The target is an RNA 2',3'-cyclic phosphodiesterase from Hydrogenothermaceae. The site spans several strands and their neighboring loops, mixing aromatic, polar and charged side chains.

Target sequence: MEKRVFVGSFVDWKKLKKSYTDIKKDLSGVVSGSWVKPENFHITYKFLGNTKVEKINDILHILNKDFNKELEVNITLKGLGVFPNLDDPKVLFFKVLENEILKEIFLNLEEKLYSIGYKKEIKPFIPHITILRIKEVKQAQFVEKLKKYEEKLFLKQETITVNLIESILNPTGAVYKKLN

The starting design is a three-helix minibinder of 63 residues: MSKDELWALADQYMFAIALAKSDELLDALREEFAEKLRNLDSDFTEEEAEAIFDELVKIYRKR

Structure prediction before any mutation:
Amino acid sequence: MEKRVFVGSFVDWKKLKKSYTDIKKDLSGVVSGSWVKPENFHITYKFLGNTKVEKINDILHILNKDFNKELEVNITLKGLGVFPNLDDPKVLFFKVLENEILKEIFLNLEEKLYSIGYKKEIKPFIPHITILRIKEVKQAQFVEKLKKYEEKLFLKQETITVNLIESILNPTGAVYKKLN
Amino acid sequence: MSKDELWALADQYMFAIALAKSDELLDALREEFAEKLRNLDSDFTEEEAEAIFDELVKIYRKR
Repeated sequence: MEKRVFVGSFVDWKKLKKSYTDIKKDLSGVVSGSWVKPENFHITYKFLGNTKVEKINDILHILNKDFNKELEVNITLKGLGVFPNLDDPKVLFFKVLENEILKEIFLNLEEKLYSIGYKKEIKPFIPHITILRIKEVKQAQFVEKLKKYEEKLFLKQETITVNLIESILNPTGAVYKKLN
Repeated sequence: MSKDELWALADQYMFAIALAKSDELLDALREEFAEKLRNLDSDFTEEEAEAIFDELVKIYRKR
């Protein structure tokens, strides 16, 4: 038996719900695509994919031993980012301000997962929280609407947990379930 | 494989693809992406998975 999993941290989506609603309203008619449900807002540390139950148990042992509590990190979500660029926007996300404690959590997690057979990521750790995967856009109007969010403070969150998260595909979208 | 699952994987690579400073790094990312994609859906051949990565490079590294 396998489960589709990643390691990540949820954010306090209830404090983001009003901002999410405001952003959707402001972008109404200028963008279409797949909006992420606020309860699914998260930072991803490592995508693991289809993972056998025996390996899941190994991962849970690590998380329960070294990460099974609220960690004081003081993350800040400030500004909206667009990827790859404003000329051809594909992804809209909350920017996560640089945070050394968050980076250390990522590096420690990498070492622990390496000890049970996971290769270390060759890509840099650049935390972000995806809001919308863009399908169609009226580019000039989209860029104009984004200006008021450029320096907006969305969230300060003192603590996070590090979770093994199962991704369950439903007809209405992904459902994320904490396994620890 | 659903489109949501593909986009979730692609999200993990978008910054790395955009910021890669060398062809050697892009080749390594290509191999890593293909390995992860085929883990999600083993019906993809290595060549098909690498072609998907190449399309992401076109999207994320516009000239």

All structures and effects on binding here are a prediction model's presumably reasonable guesses, not measurements. Each variant changes the incumbent, meaning the best binder design so far.

## Variant 1: L40Q

Problem. Binder L40, in helix 2, lies against target R4, F47 and G49, with backbone hydrogen bonds to R4 and N50. What does glutamine do here?

Solution. L40Q ranks lower, and the model cannot place the binder confidently. A polar amide probably suits the surface around target F47 less well than leucine does.

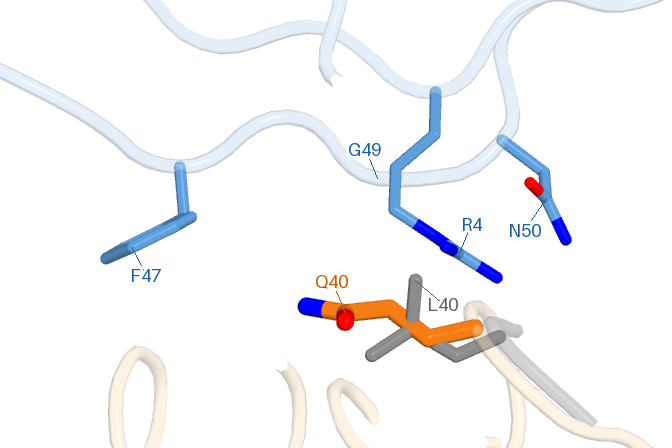
L40Q beside target R4, F47, G49 and N50, with the old side chain gray, the new one orange and target residues blue. Dashes in these pictures mark polar contacts in a single prediction; a bond that most other predictions lack is treated as absent in the text.

## Variant 2: L40M

Problem. How does methionine compare with the same leucine against target R4, F47 and G49?

Solution. It ranks about the same, so leucine stays. M40 keeps the backbone hydrogen bonds and still meets R4 and F47, though not G49. A flexible hydrophobic chain of similar size appears acceptable.

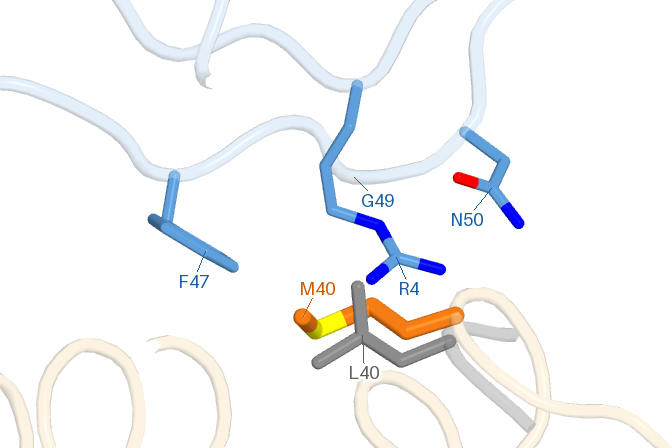
L40M with target R4, F47, G49 and N50.

## Variant 3: Y13R

Problem. Binder Y13, in helix 1, rests on target K123. What follows from Y13R?

Solution. The variant is expected to be a much weaker binder. No reliable complex emerges. Plausibly, a ring that supports the lysine's hydrocarbon stem gives way to a charge that repels its tip.

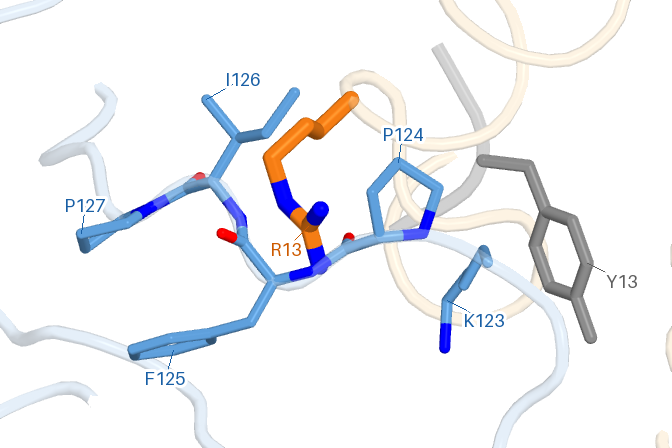
Y13R, overlaid on the earlier design's pose, with target K123, P124, F125, I126 and P127.

## Variant 4: L9Q

Problem. Binder L9, in helix 1, contacts target F47. How does glutamine fare?

Solution. L9Q is computed to be strongly unfavorable, leaving the binder's placement uncertain. As at position 40, the likely cost is putting a polar group against the nonpolar ring of F47.

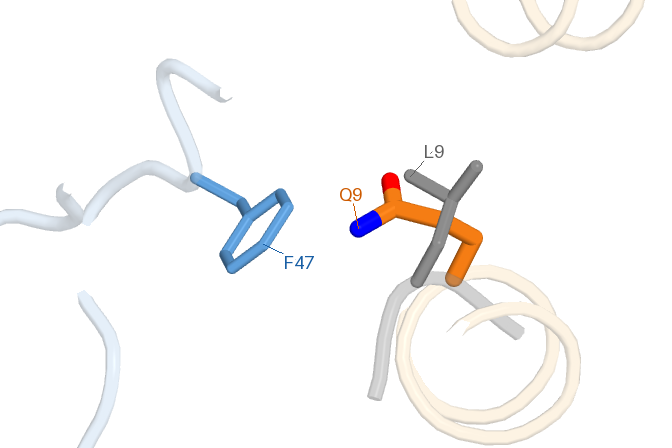
L9Q next to target F47.

## Variant 5: D11N

Problem. In helix 1, binder D11 hydrogen bonds to target T130 and forms a salt bridge with R133. What happens with its neutral counterpart, asparagine?

Solution. The change is expected to reduce affinity sharply, and no dependable binding arrangement is found. Asparagine has nearly the same shape and can still hydrogen bond, which points to the missing charge.

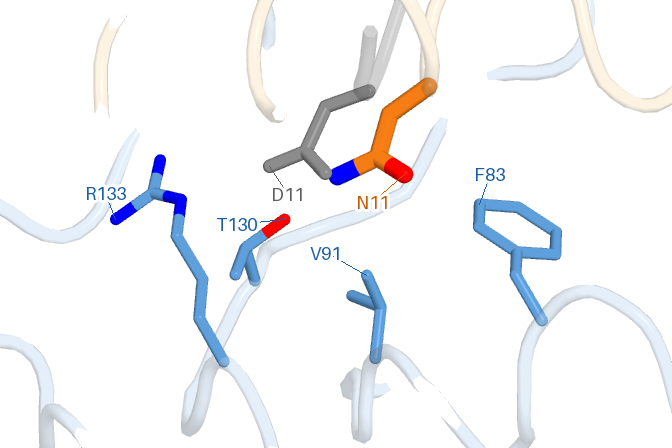
D11N among target F83, V91, T130 and R133.

## Variant 6: L29V

Problem. Binder L29, in helix 2, leans on target I122 and K123. What does shortening it to valine do?

Solution. The ranking is essentially unchanged, and the incumbent stays. V29 has no consistent target contact. Elsewhere, binder K36 gains a hydrogen bond to the backbone of target F47, while binder D11 loses its bond to target T130. Either leucine contributes little or the shifts offset one another.

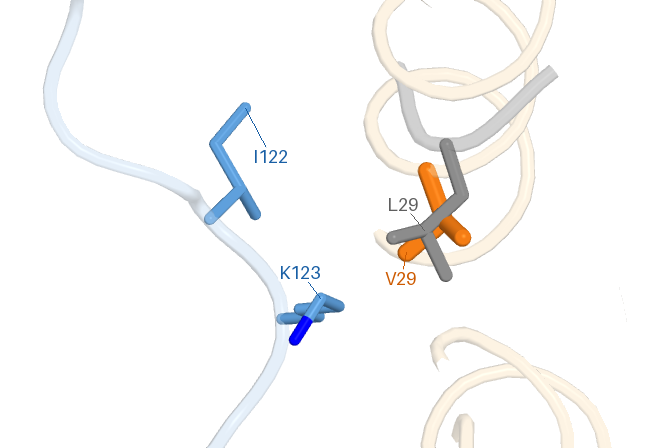
L29V with target I122 and K123.

## Variant 7: N39W

Problem. Binder N39, in helix 2, sits against target N50, each hydrogen bonding through its backbone to the other. What is the effect of tryptophan?

Solution. N39W is predicted to bind more weakly. The ring only grazes target L48 and Y118, and the N50 bonds disappear, as do some helix 1 contacts. Its bulk may nudge the whole binder out of position.

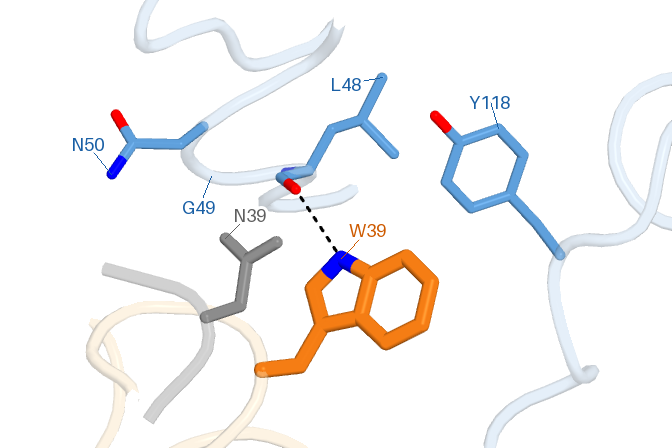
N39W near target L48, G49, N50 and Y118.

## Variant 8: D11G

Problem. D11G removes the binder side chain that engages target T130 and R133. How does it rank?

Solution. Far lower, with no trustworthy model of the complex. Loss of the salt bridge would explain both this result and D11N, and glycine may also loosen the helix.

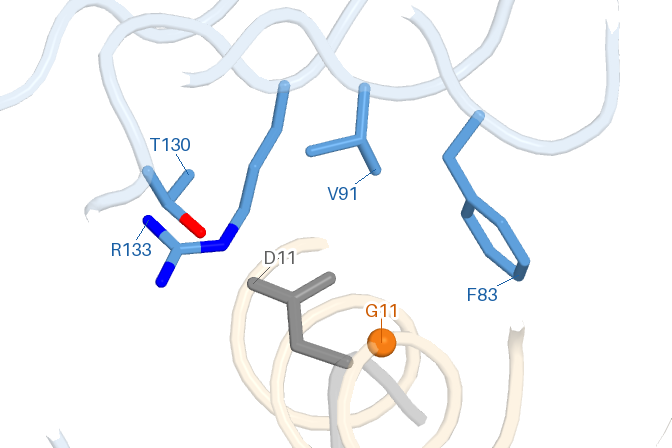
D11G with target F83, V91, T130 and R133.

## Variant 9: L29Y

Problem. What if binder L29, against target I122 and K123, becomes tyrosine?

Solution. L29Y is predicted to bind more tightly and becomes the incumbent. Y29 touches the same residues, but its broad ring may cover their hydrocarbon portions more fully. That would fit valine's neutral result if leucine makes little use of this surface.

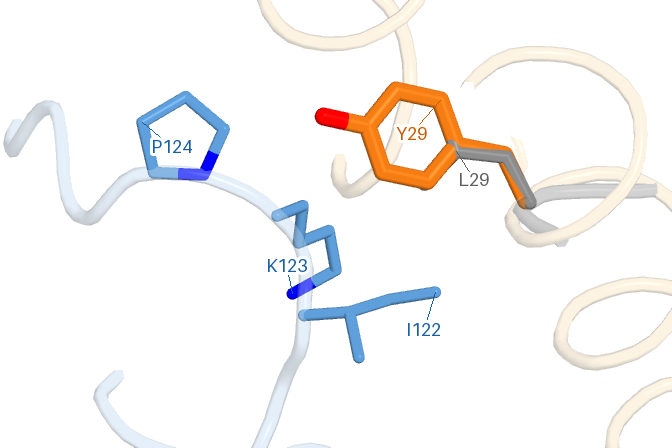
L29Y beside target I122, K123 and P124.

## Variant 10: E32L/L40W

Problem. In helix 2, binder E32 lies near the like-charged target E121, while binder L40 covers target R4, F47 and G49. What does E32L/L40W do?

Solution. The pair is computed to be highly unfavorable. L32 meets target I122. W40 keeps leucine's packing partners but loses the backbone hydrogen bond to target N50, and binder Y60 leaves target F83. Tryptophan may be too bulky, although neither change is tested alone.

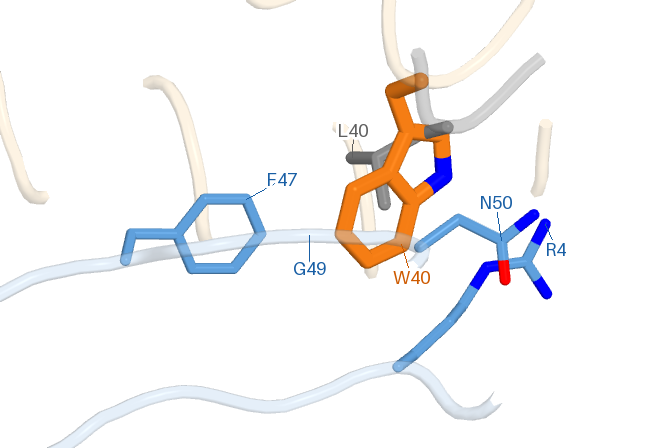
L40W with target R4, F47, G49 and N50.

## Variant 11: E32H/N39F

Problem. E32H/N39F replaces the binder's acid near target E121 and its asparagine bonded to target N50. How does it compare with the incumbent?

Solution. It is predicted to bind far more weakly. The model settles on no convincing placement. An aromatic at 39 may disrupt the N50 bonds, as in N39W, but histidine's share is unknown.

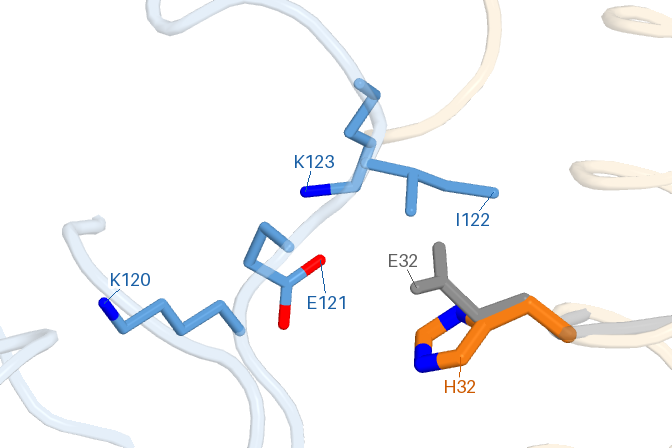
E32H, overlaid on the earlier design's pose, with target K120, E121, I122 and K123.

## Variant 12: Y13H/N39Y

Problem. Binder Y13 contacts target K123, and binder N39 bonds to target N50. What comes of Y13H/N39Y?

Solution. This variant ranks much lower, and its bound geometry is unresolved. A smaller, more polar ring at 13 and a bulky one at 39 could each be costly, consistent with the earlier single changes there.

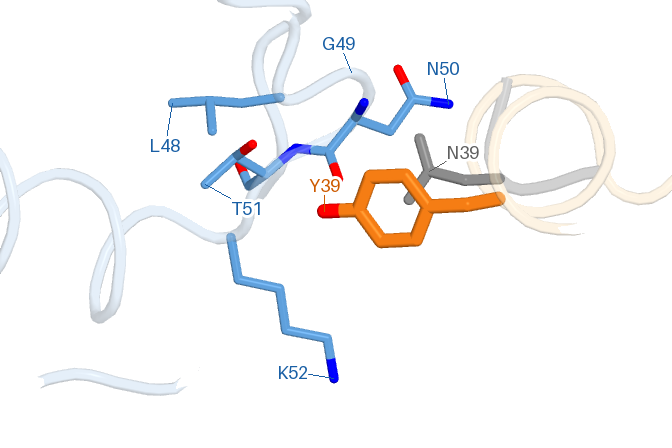
N39Y, overlaid on the earlier design's pose, with target L48, G49, N50, T51 and K52.

## Variant 13: D4E/Q12D

Problem. In helix 1, binder D4 just brushes target S34, and binder Q12 lies on target T44. How does D4E/Q12D fare?

Solution. Together the changes are expected to reduce affinity. E4 reaches target L169. D12 gains a salt bridge and a backbone hydrogen bond to target K123, but leaves T44 and approaches the negative E121. Repulsion and lost packing may outweigh the gains, though the two changes cannot be separated.

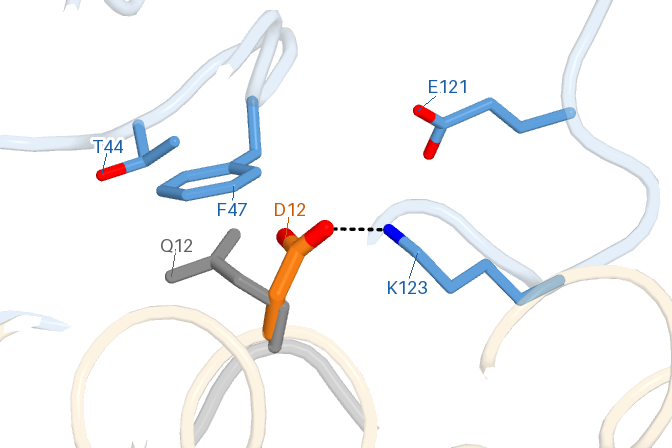
Q12D among target T44, F47, E121 and K123.

## Variant 14: A8H

Problem. Binder A8, in helix 1, makes only glancing contact with target R133. What does the larger histidine do?

Solution. A8H is computed to be favorable and joins L29Y in the incumbent. H8 nestles against target F6 and F47 and hydrogen bonds to H42 and T44. It appears to fill unused space with a ring suited to both aromatic and polar neighbors.

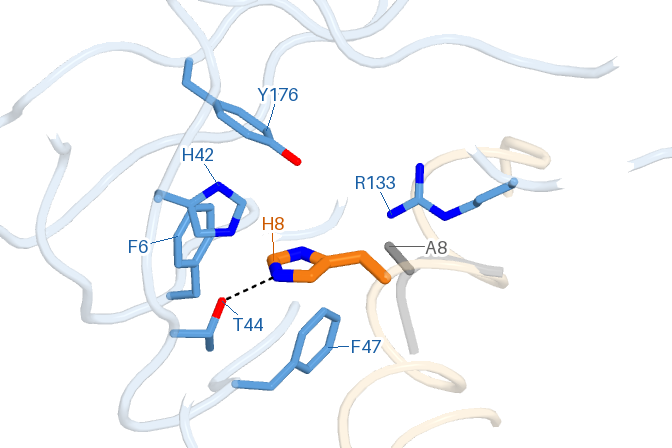
A8H with target F6, H42, T44, F47, R133 and Y176.

## Variant 15: D11E/F44L

Problem. Binder D11 engages target T130 and R133, whereas binder F44, in a loop, has no lasting target contact. What is the effect of D11E/F44L?

Solution. The variant is expected to be a stronger binder, and both changes are kept. E11 preserves the hydrogen bond and salt bridge, L44 stays off the interface, and several helix 2 contacts shift. Glutamate's reach may improve the geometry, or leucine may alter the binder's own packing. The contacts do not settle which.

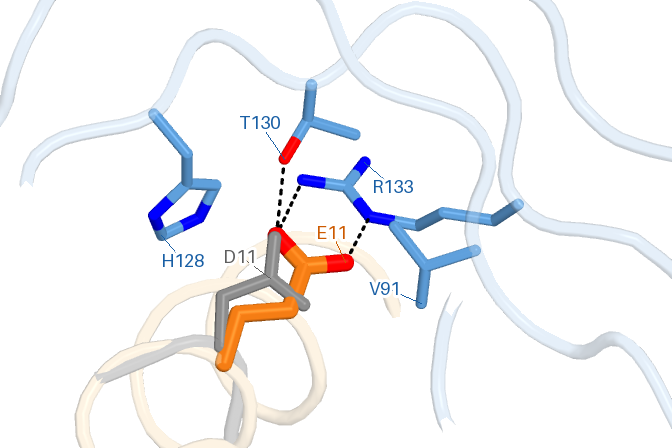
D11E beside target V91, H128, T130 and R133.

## Variant 16: L40E

Problem. Binder L40 rests against target F47, G49 and the positively charged R4. What happens with glutamate?

Solution. L40E ranks far lower and is not kept. E40 forms a salt bridge with target R4, touches F47, G49 and N50, and hydrogen bonds to the N50 backbone. These contacts probably fail to repay the cost of stripping water from a charge beside F47.

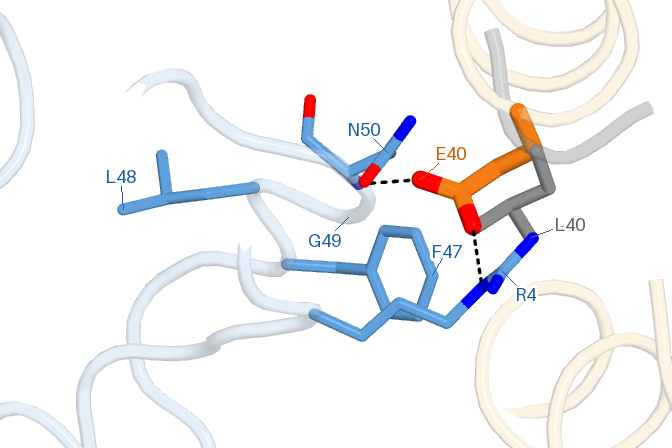
L40E with target R4, F47, L48, G49 and N50.

## The resulting design

The best design, variant 15, carries A8H/D11E/L29Y/F44L and ranks far higher than the start, with a confidently predicted interface.

Its sequence: MSKDELWHLAEQYMFAIALAKSDELLDAYREEFAEKLRNLDSDLTEEEAEAIFDELVKIYRKR

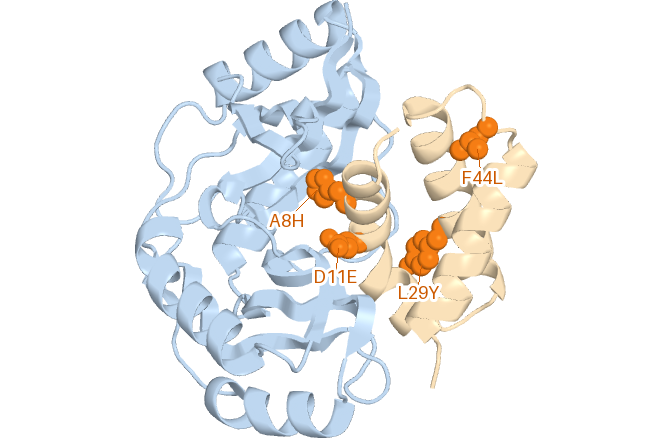
The whole final complex, with the target pale blue, the binder pale orange and side chains that differ from the start as orange spheres.

## What this target wants

Along binder helix 1, the predictions favor histidine at 8, against target F6, F47 and T44, and leucine at 9, also on F47. They favor an acid at 11 for target T130 and R133, and tyrosine at 13 on target K123. Binder M14, F15, A18 and Y60 cover the hydrophobic patch around target F83, though no variant tests them.

Along helix 2, they favor tyrosine at 29 over target I122 and K123, asparagine at 39 for target N50, and a medium-sized hydrophobic residue, leucine or methionine, at 40.

The predictions disfavor removing the charge at 11, arginine at 13, polar side chains at 9 or 40, and bulky aromatics at 39. Aspartate at 12 and tryptophan at 40 are suspect, but appear only alongside other changes. A new salt bridge alone is no assurance of tighter predicted binding, especially where it displaces a hydrophobic side chain.